# Refining a minibinder against an MmcB-related protein

The starting design is a 94-residue minibinder built from helices and strands. The prediction does not place it reliably on its target, a DNA repair protein MmcB-related protein from Pseudomonadota, so it begins with no contacts that can be trusted.

Target sequence: MPSPEHDKLTAMGAKWFKKNGFPVVTTEIWAAGSRERPDVLGFRSMCSGVIEVKVSLSDFRADRLKPERVSGGLGNYRFYLCPEGLIRPEDLPVRWGLLYAKGRSVVPVVSPPGNLWPGVPRNALEEDLAAEWLPFLHRPDLDAERAALFSIARRLS

Starting binder sequence: SLYKKMLKYAEETKDSDDDDVLVRLPVELPDGDEYGLFLDKDGKILVYSNEKGKPVAIITEKALEKIESLGELQNLIFKNKKKIKKSGGIVIID

Folding the sequences together gives this model.
Amino acid sequence: MPSPEHDKLTAMGAKWFKKNGFPVVTTEIWAAGSRERPDVLGFRSMCSGVIEVKVSLSDFRADRLKPERVSGGLGNYRFYLCPEGLIRPEDLPVRWGLLYAKGRSVVPVVSPPGNLWPGVPRNALEEDLAAEWLPFLHRPDLDAERAALFSIARRLS
Amino acid sequence: SLYKKMLKYAEETKDSDDDDVLVRLPVELPDGDEYGLFLDKDGKILVYSNEKGKPVAIITEKALEKIESLGELQNLIFKNKKKIKKSGGIVIID
């Protein structure tokens, strides 16, 4: 059985994405061609988001060593979600954000300001306007994301 | 201002005087709804609804000159969303 705490945080993460304007959110995804199965996967029209839930420090340390945390994988924007204080900001992999579960709330600890969620800039104007978000922007495996979207869409058909 | 940045970008990337739309800037609202901001050849700032596939608003130059960021633009459009949804025509955002 999955940990009750892990399941609780997963649900909180999914709700947080929905509150932040991700109309498509799933916790039941199996992305073809990806080595990872994210705890929470969300999509906006211009970007994707991933939340990885960690309830122990040893699991976090093992997770950040995975190759897909450096290149490939899912999500333009990627966050760890953990109990308050478990993961410290200085221990994050490059471009990853950090969310704390604090009671029943999700509190962004390391994240870009506001609620913009830009896609990959297509020109110099978009790049300039998204500057505060670019340090958090990953380049996911687009084939894997297409497969994930198709899987989600099939369940809704 | 955002408007001045759009005008500068339009001037720097102008390929033809025939282009009706000089700048396109995608805008997603906090609730996930999708809009596009367009600077046309006449200097008008149009808001397109991706859902409706057509213009739904015009943002006045005065209103846009007060906007410094995409976040502020998101909020401006979001504040007017009910008016846009109710309207069958073009809403003026000032």

All structures and outcomes here come from computation, and no affinity has been measured. Each candidate makes one replacement in the incumbent, the best design so far, and is compared with it.

Candidate 1. Y9F removes the hydroxyl from a tyrosine in the binder's first helix, which has no established target partner. Predicted binding is essentially unchanged, and the starting design remains the incumbent. The pose is still uncertain, so the hydroxyl alone does not seem to be what prevents a settled fit.

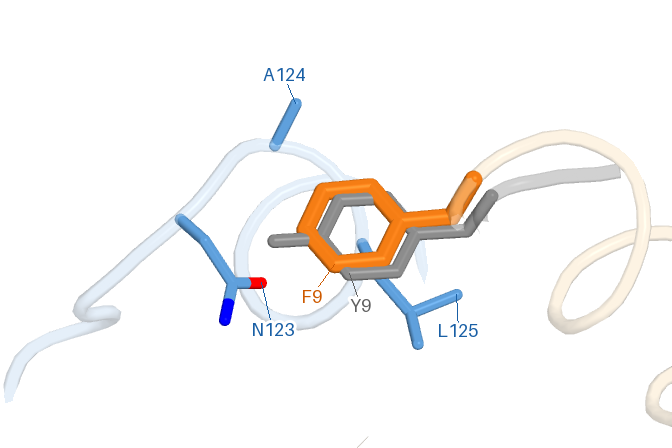
Y9F near target N123, A124 and L125, with the old side chain in gray, the new one in orange and target residues in blue. These views use one predicted model apiece and draw its polar contacts as dashes; the text goes by what most predictions agree on, which may be fewer bonds.

Candidate 2. Y9M exchanges the same tyrosine for a flexible, nonpolar chain. It scores below the incumbent and is set aside. No reliable contacts emerge, but since phenylalanine is tolerated, a flat ring may suit this position better than a flexible chain.

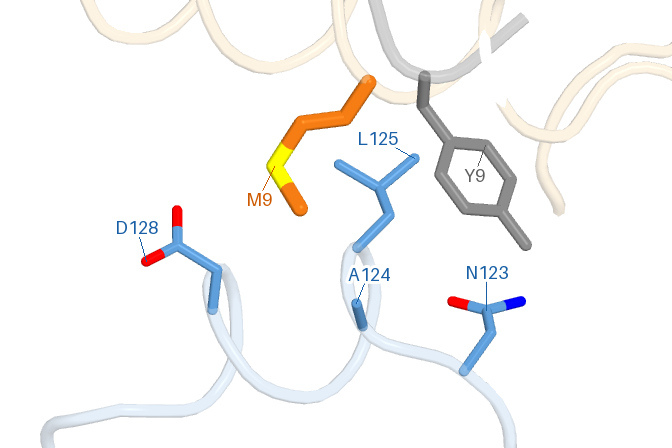
Y9M with target N123, A124, L125 and D128.

Candidate 3. L29Y puts a larger, aromatic side chain in the binder's first strand, where the leucine has no dependable contacts. The replacement is predicted to weaken binding and is dropped. The binder's placement stays unresolved, leaving the cause unclear.

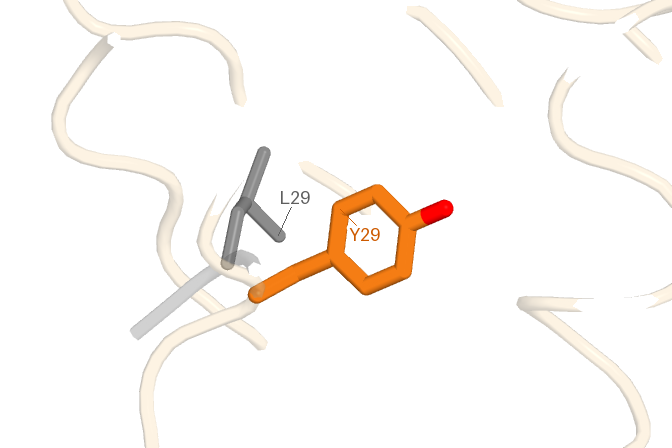
L29Y, with no target residue close enough to draw.

Candidate 4. K5F replaces a positive charge in the binder's first helix, as yet without a known partner, with a hydrophobic ring. Predicted affinity decreases, so the lysine stays. Neither design docks convincingly, and any role for the lost charge is conjecture at this stage.

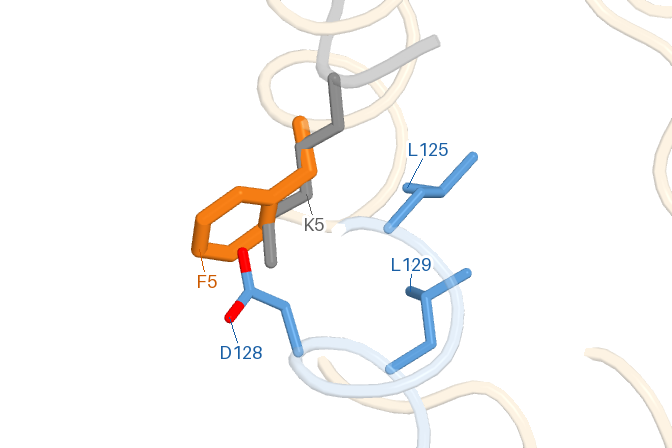
K5F with target L125, D128 and L129.

Candidate 5. Q74N shortens an amide side chain in the binder's third helix by one carbon; the glutamine has no defined contact so far. This candidate scores below the incumbent and is discarded. Its pose is also uncertain, although unchanged chemistry suggests that reach or local structure matters.

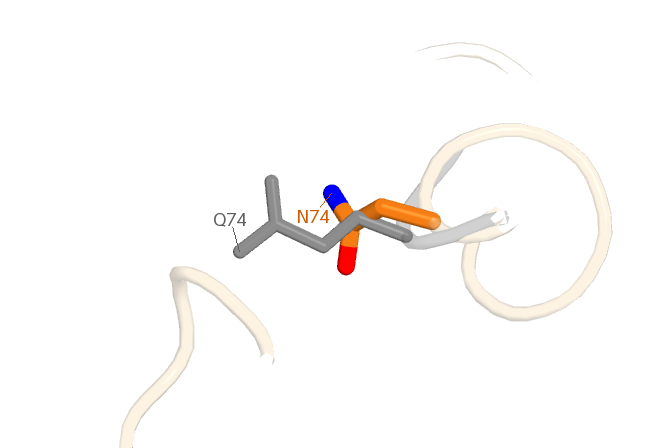
Q74N, with the old binder laid onto the new pose and no target residue close enough to draw.

Candidate 6. R24K keeps a positive charge in the binder's first strand but removes the guanidinium group, which has no established partner. Binding is predicted to weaken, and arginine is retained. With neither design reliably placed, contacts offer no explanation.

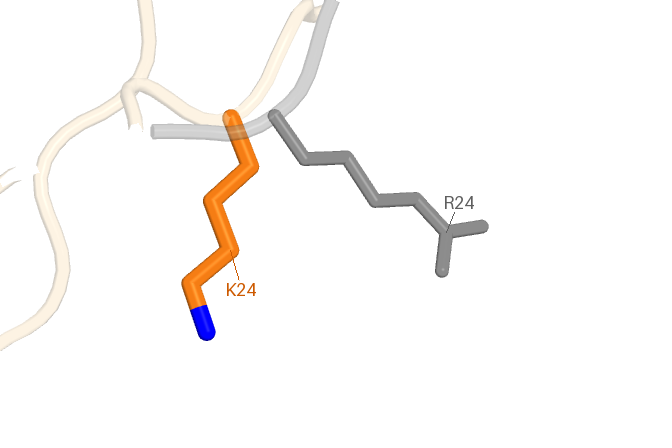
R24K, with no target residue close enough to draw.

Candidate 7. E28D shortens an acidic side chain in the binder's first strand, again with no trustworthy prior contact. Predicted affinity increases, and this candidate becomes the incumbent. The binder now takes a defined position, with D28 hydrogen-bonded to S45 in a target loop. The shorter, less mobile side chain probably holds its carboxylate at a suitable distance from the serine.

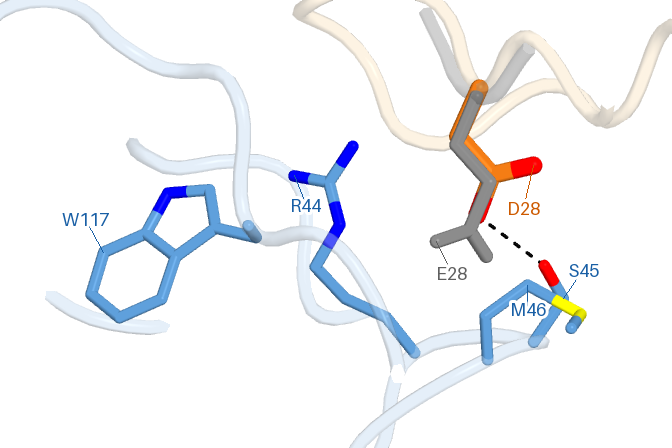
E28D with target R44, S45, M46 and W117.

Candidate 8. P26G removes a proline ring in the binder's first strand that grazes target M46, R122 and E126. The candidate scores far below the incumbent and is not kept. The defined pose disappears. Proline restricts the backbone whereas glycine frees it, so the lost shape may matter more than those light contacts.

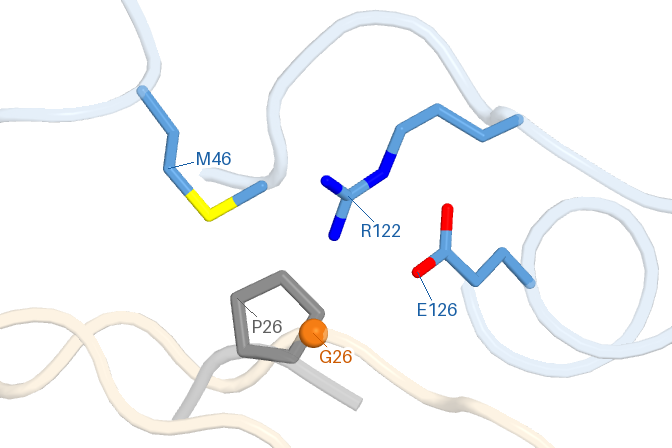
P26G with target M46, R122 and E126.

Candidate 9. Y9H revisits the binder's tyrosine, which in the incumbent hydrogen-bonds to target N123 and rests against both N123 and L125. The replacement is predicted to strengthen binding and is carried forward with E28D. H9 keeps the packing without the hydrogen bond, while binder Q74 gains a hydrogen bond to the backbone of target N115. A smaller ring may let the binder settle differently. That fits the earlier hint that rings suit this position, though phenylalanine and methionine were tried before E28D.

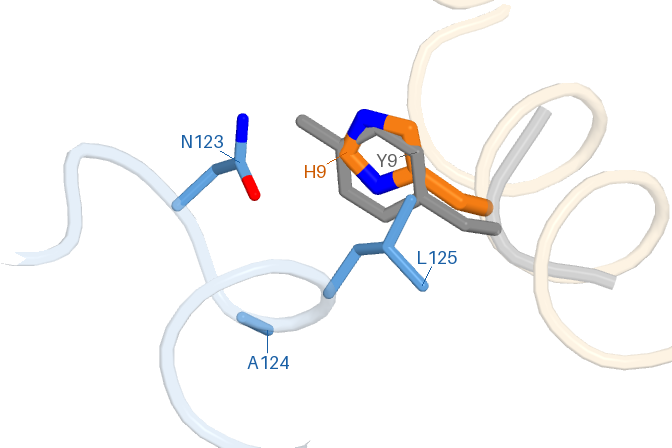
Y9H with target N123, A124 and L125.

Candidate 10. G32N adds an amide side chain in the binder's second strand, where glycine lightly brushes target G21 and R44. Predicted affinity decreases sharply, and the incumbent stands. The binder no longer docks reliably. There may be too little room for a side chain, or the backbone may need a shape that glycine adopts most easily.

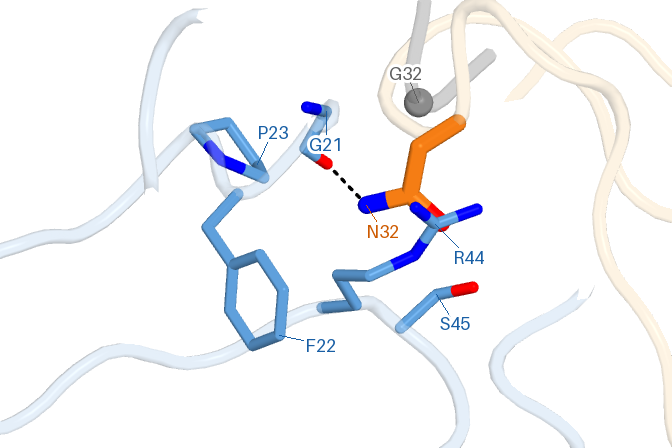
G32N with target G21, F22, P23, R44 and S45.

Candidate 11. I58E swaps a hydrophobic residue for an acidic one in the binder's fourth strand, where the isoleucine makes no consistent target contact. It scores above the incumbent and joins E28D and Y9H. The glutamate makes no consistent contact either, so direct interactions do not explain the gain. An effect on the binder's own structure or overall charge is possible.

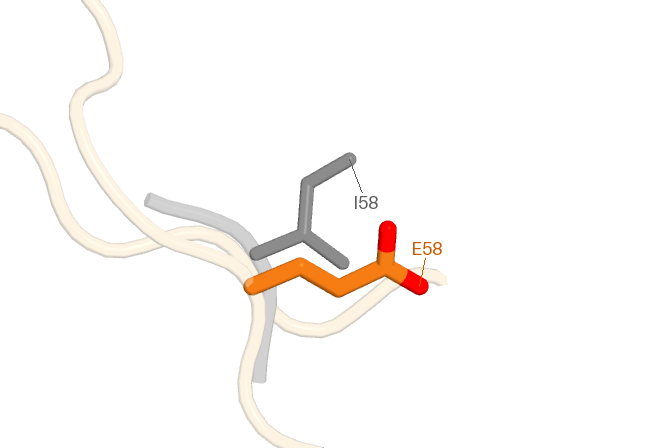
I58E, with no target residue close enough to draw.

Candidate 12. L25F enlarges a hydrophobic side chain in the binder's first strand that lies against L129 in a target helix. Binding is predicted to weaken greatly, so leucine stays. F25 still meets L129, showing that keeping a contact does not guarantee keeping its quality. The rigid ring may fit the space less well than a branched chain.

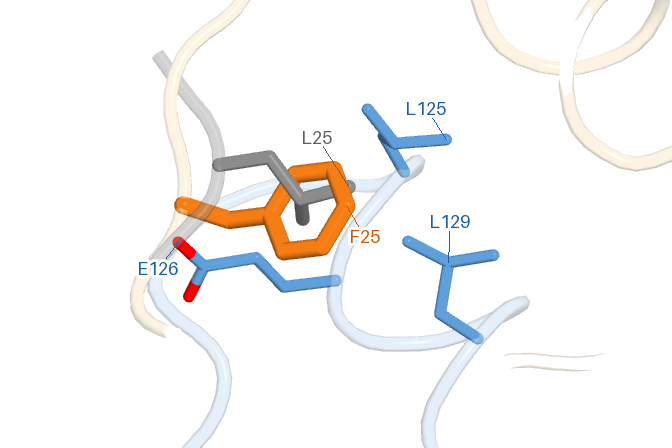
L25F with target L125, E126 and L129.

Candidate 13. Q74Y substitutes an aromatic ring for the binder glutamine that now hydrogen-bonds to the backbone of target N115. The candidate scores far below the incumbent and is rejected. Its placement becomes uncertain. Because the shorter asparagine also lost ground earlier, this position seems to need glutamine's particular reach and flexibility, beyond a mere ability to form hydrogen bonds.

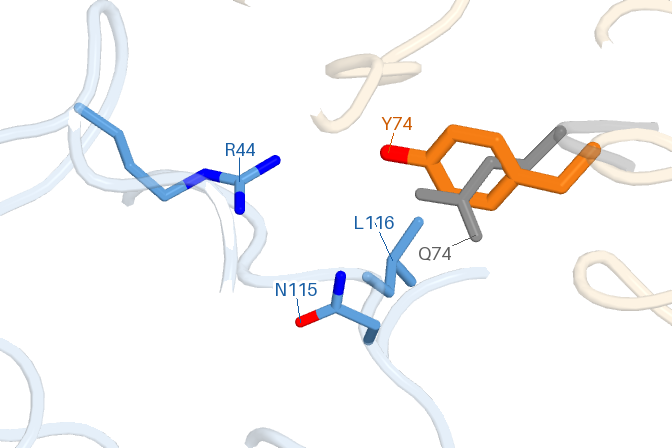
Q74Y with target R44, N115 and L116.

Candidate 14. G32N is applied to the incumbent that now includes I58E, with the glycine still just touching target G21 and R44. Predicted affinity again decreases steeply, and glycine is retained. The pose is lost once more, supporting a local need for space or backbone freedom that I58E does not relieve.

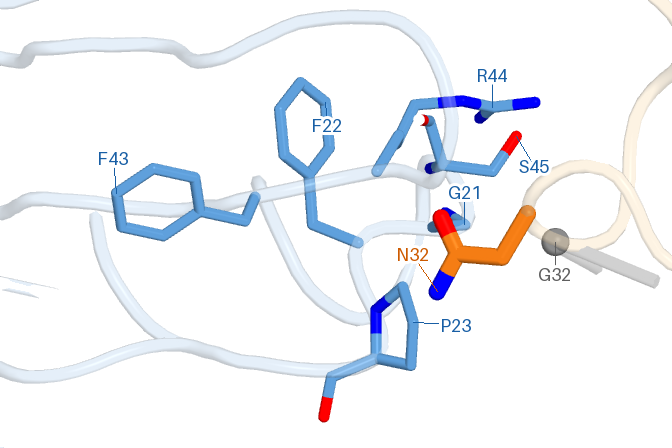
G32N laid onto the earlier design's pose, with target G21, F22, P23, F43, R44 and S45.

Candidate 15. E34A trims a glutamate in the binder's second strand, which sits against target S45, to a methyl group. This is predicted to strengthen binding, and the candidate becomes the incumbent. A34 makes only glancing contact with S45. Since binder D28 engages the same serine, removing a second carboxylate may ease crowding or charge repulsion.

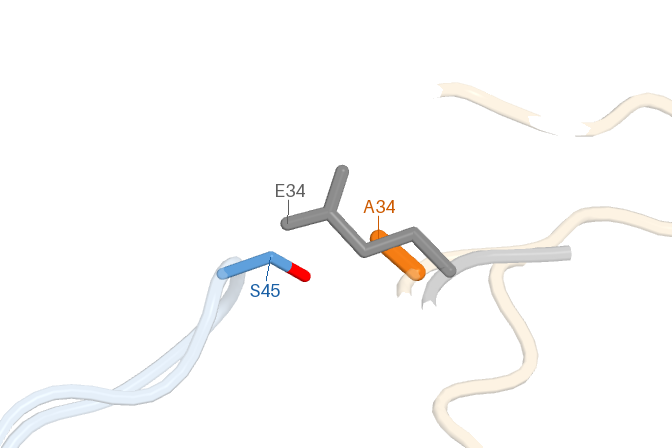
E34A with target S45.

Candidate 16. D28F replaces the binder aspartate that hydrogen-bonds to target S45 with a nonpolar ring. It scores far below the incumbent, so aspartate stays. No dependable pose remains. Phenylalanine cannot supply that side-chain hydrogen bond and, like the original glutamate, is larger, suggesting that a short polar group fits best.

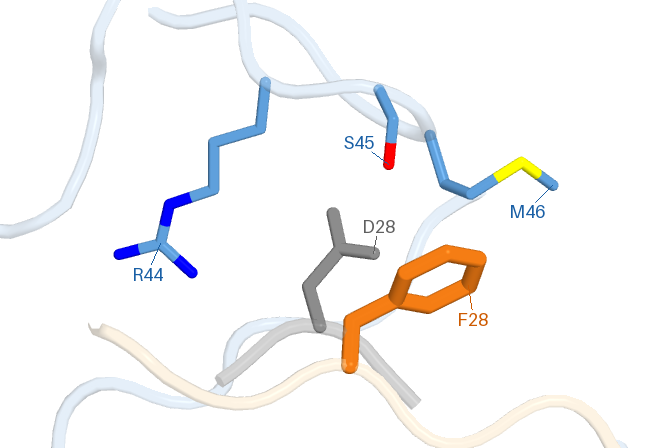
D28F with target R44, S45 and M46.

Candidate 17. P26I puts a branched hydrophobic residue in place of the binder proline, which now nestles against target M46. Predicted affinity decreases by a wide margin, and the incumbent is unchanged. I26 still contacts M46, and new packing even appears between binder L25 and target L125, and between binder L70 and target L129. These contacts do not explain the loss. Taken with the glycine result, it suggests that proline's backbone geometry is what counts.

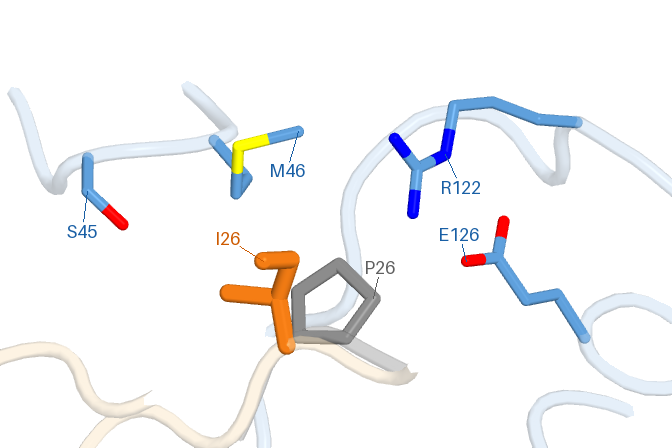
P26I with target S45, M46, R122 and E126.

The best design overall is candidate 15, carrying Y9H/E28D/E34A/I58E. It scores far above the starting design and has a confidently predicted interface.

Final binder sequence: SLYKKMLKHAEETKDSDDDDVLVRLPVDLPDGDAYGLFLDKDGKILVYSNEKGKPVAEITEKALEKIESLGELQNLIFKNKKKIKKSGGIVIID

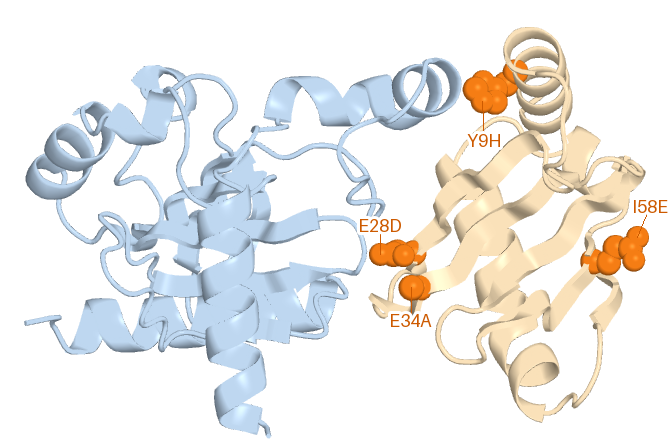
The whole final complex, with the target in pale blue, the binder in pale orange and side chains that differ from the start as orange spheres.

Along the target's loops and neighboring strand, the predictions favor well-placed hydrogen bonds. A short aspartate at binder position 28 engages target S45, and glutamine at 74 reaches the backbone of target N115. Binder L29 and P30 add backbone hydrogen bonds with target R44 and N115, respectively. Binder P26 rests against target M46, and binder L70 against target L116.

Around the target helix bearing L125, D128 and L129, the predictions favor modestly sized packing groups and a complementary charge. Binder L2 and L25 meet L129, and the compact ring of binder H9 lies against N123 and L125. Binder K5 packs with D128 and forms a salt bridge to it, which may explain why lysine was preferred to phenylalanine. L2, P30 and L70 were never varied, so their roles rest on the modelled structure alone.

The predictions also favor glycine at binder position 32 and alanine at 34, along with arginine at 24 and glutamate at 58 for reasons the contacts leave open. They argue against aromatic replacements at 5, 25, 28, 29 and 74, methionine at 9, shortening Q74 and giving up the proline at 26. For this target, side-chain size and backbone shape appear to matter more than simply adding contacts.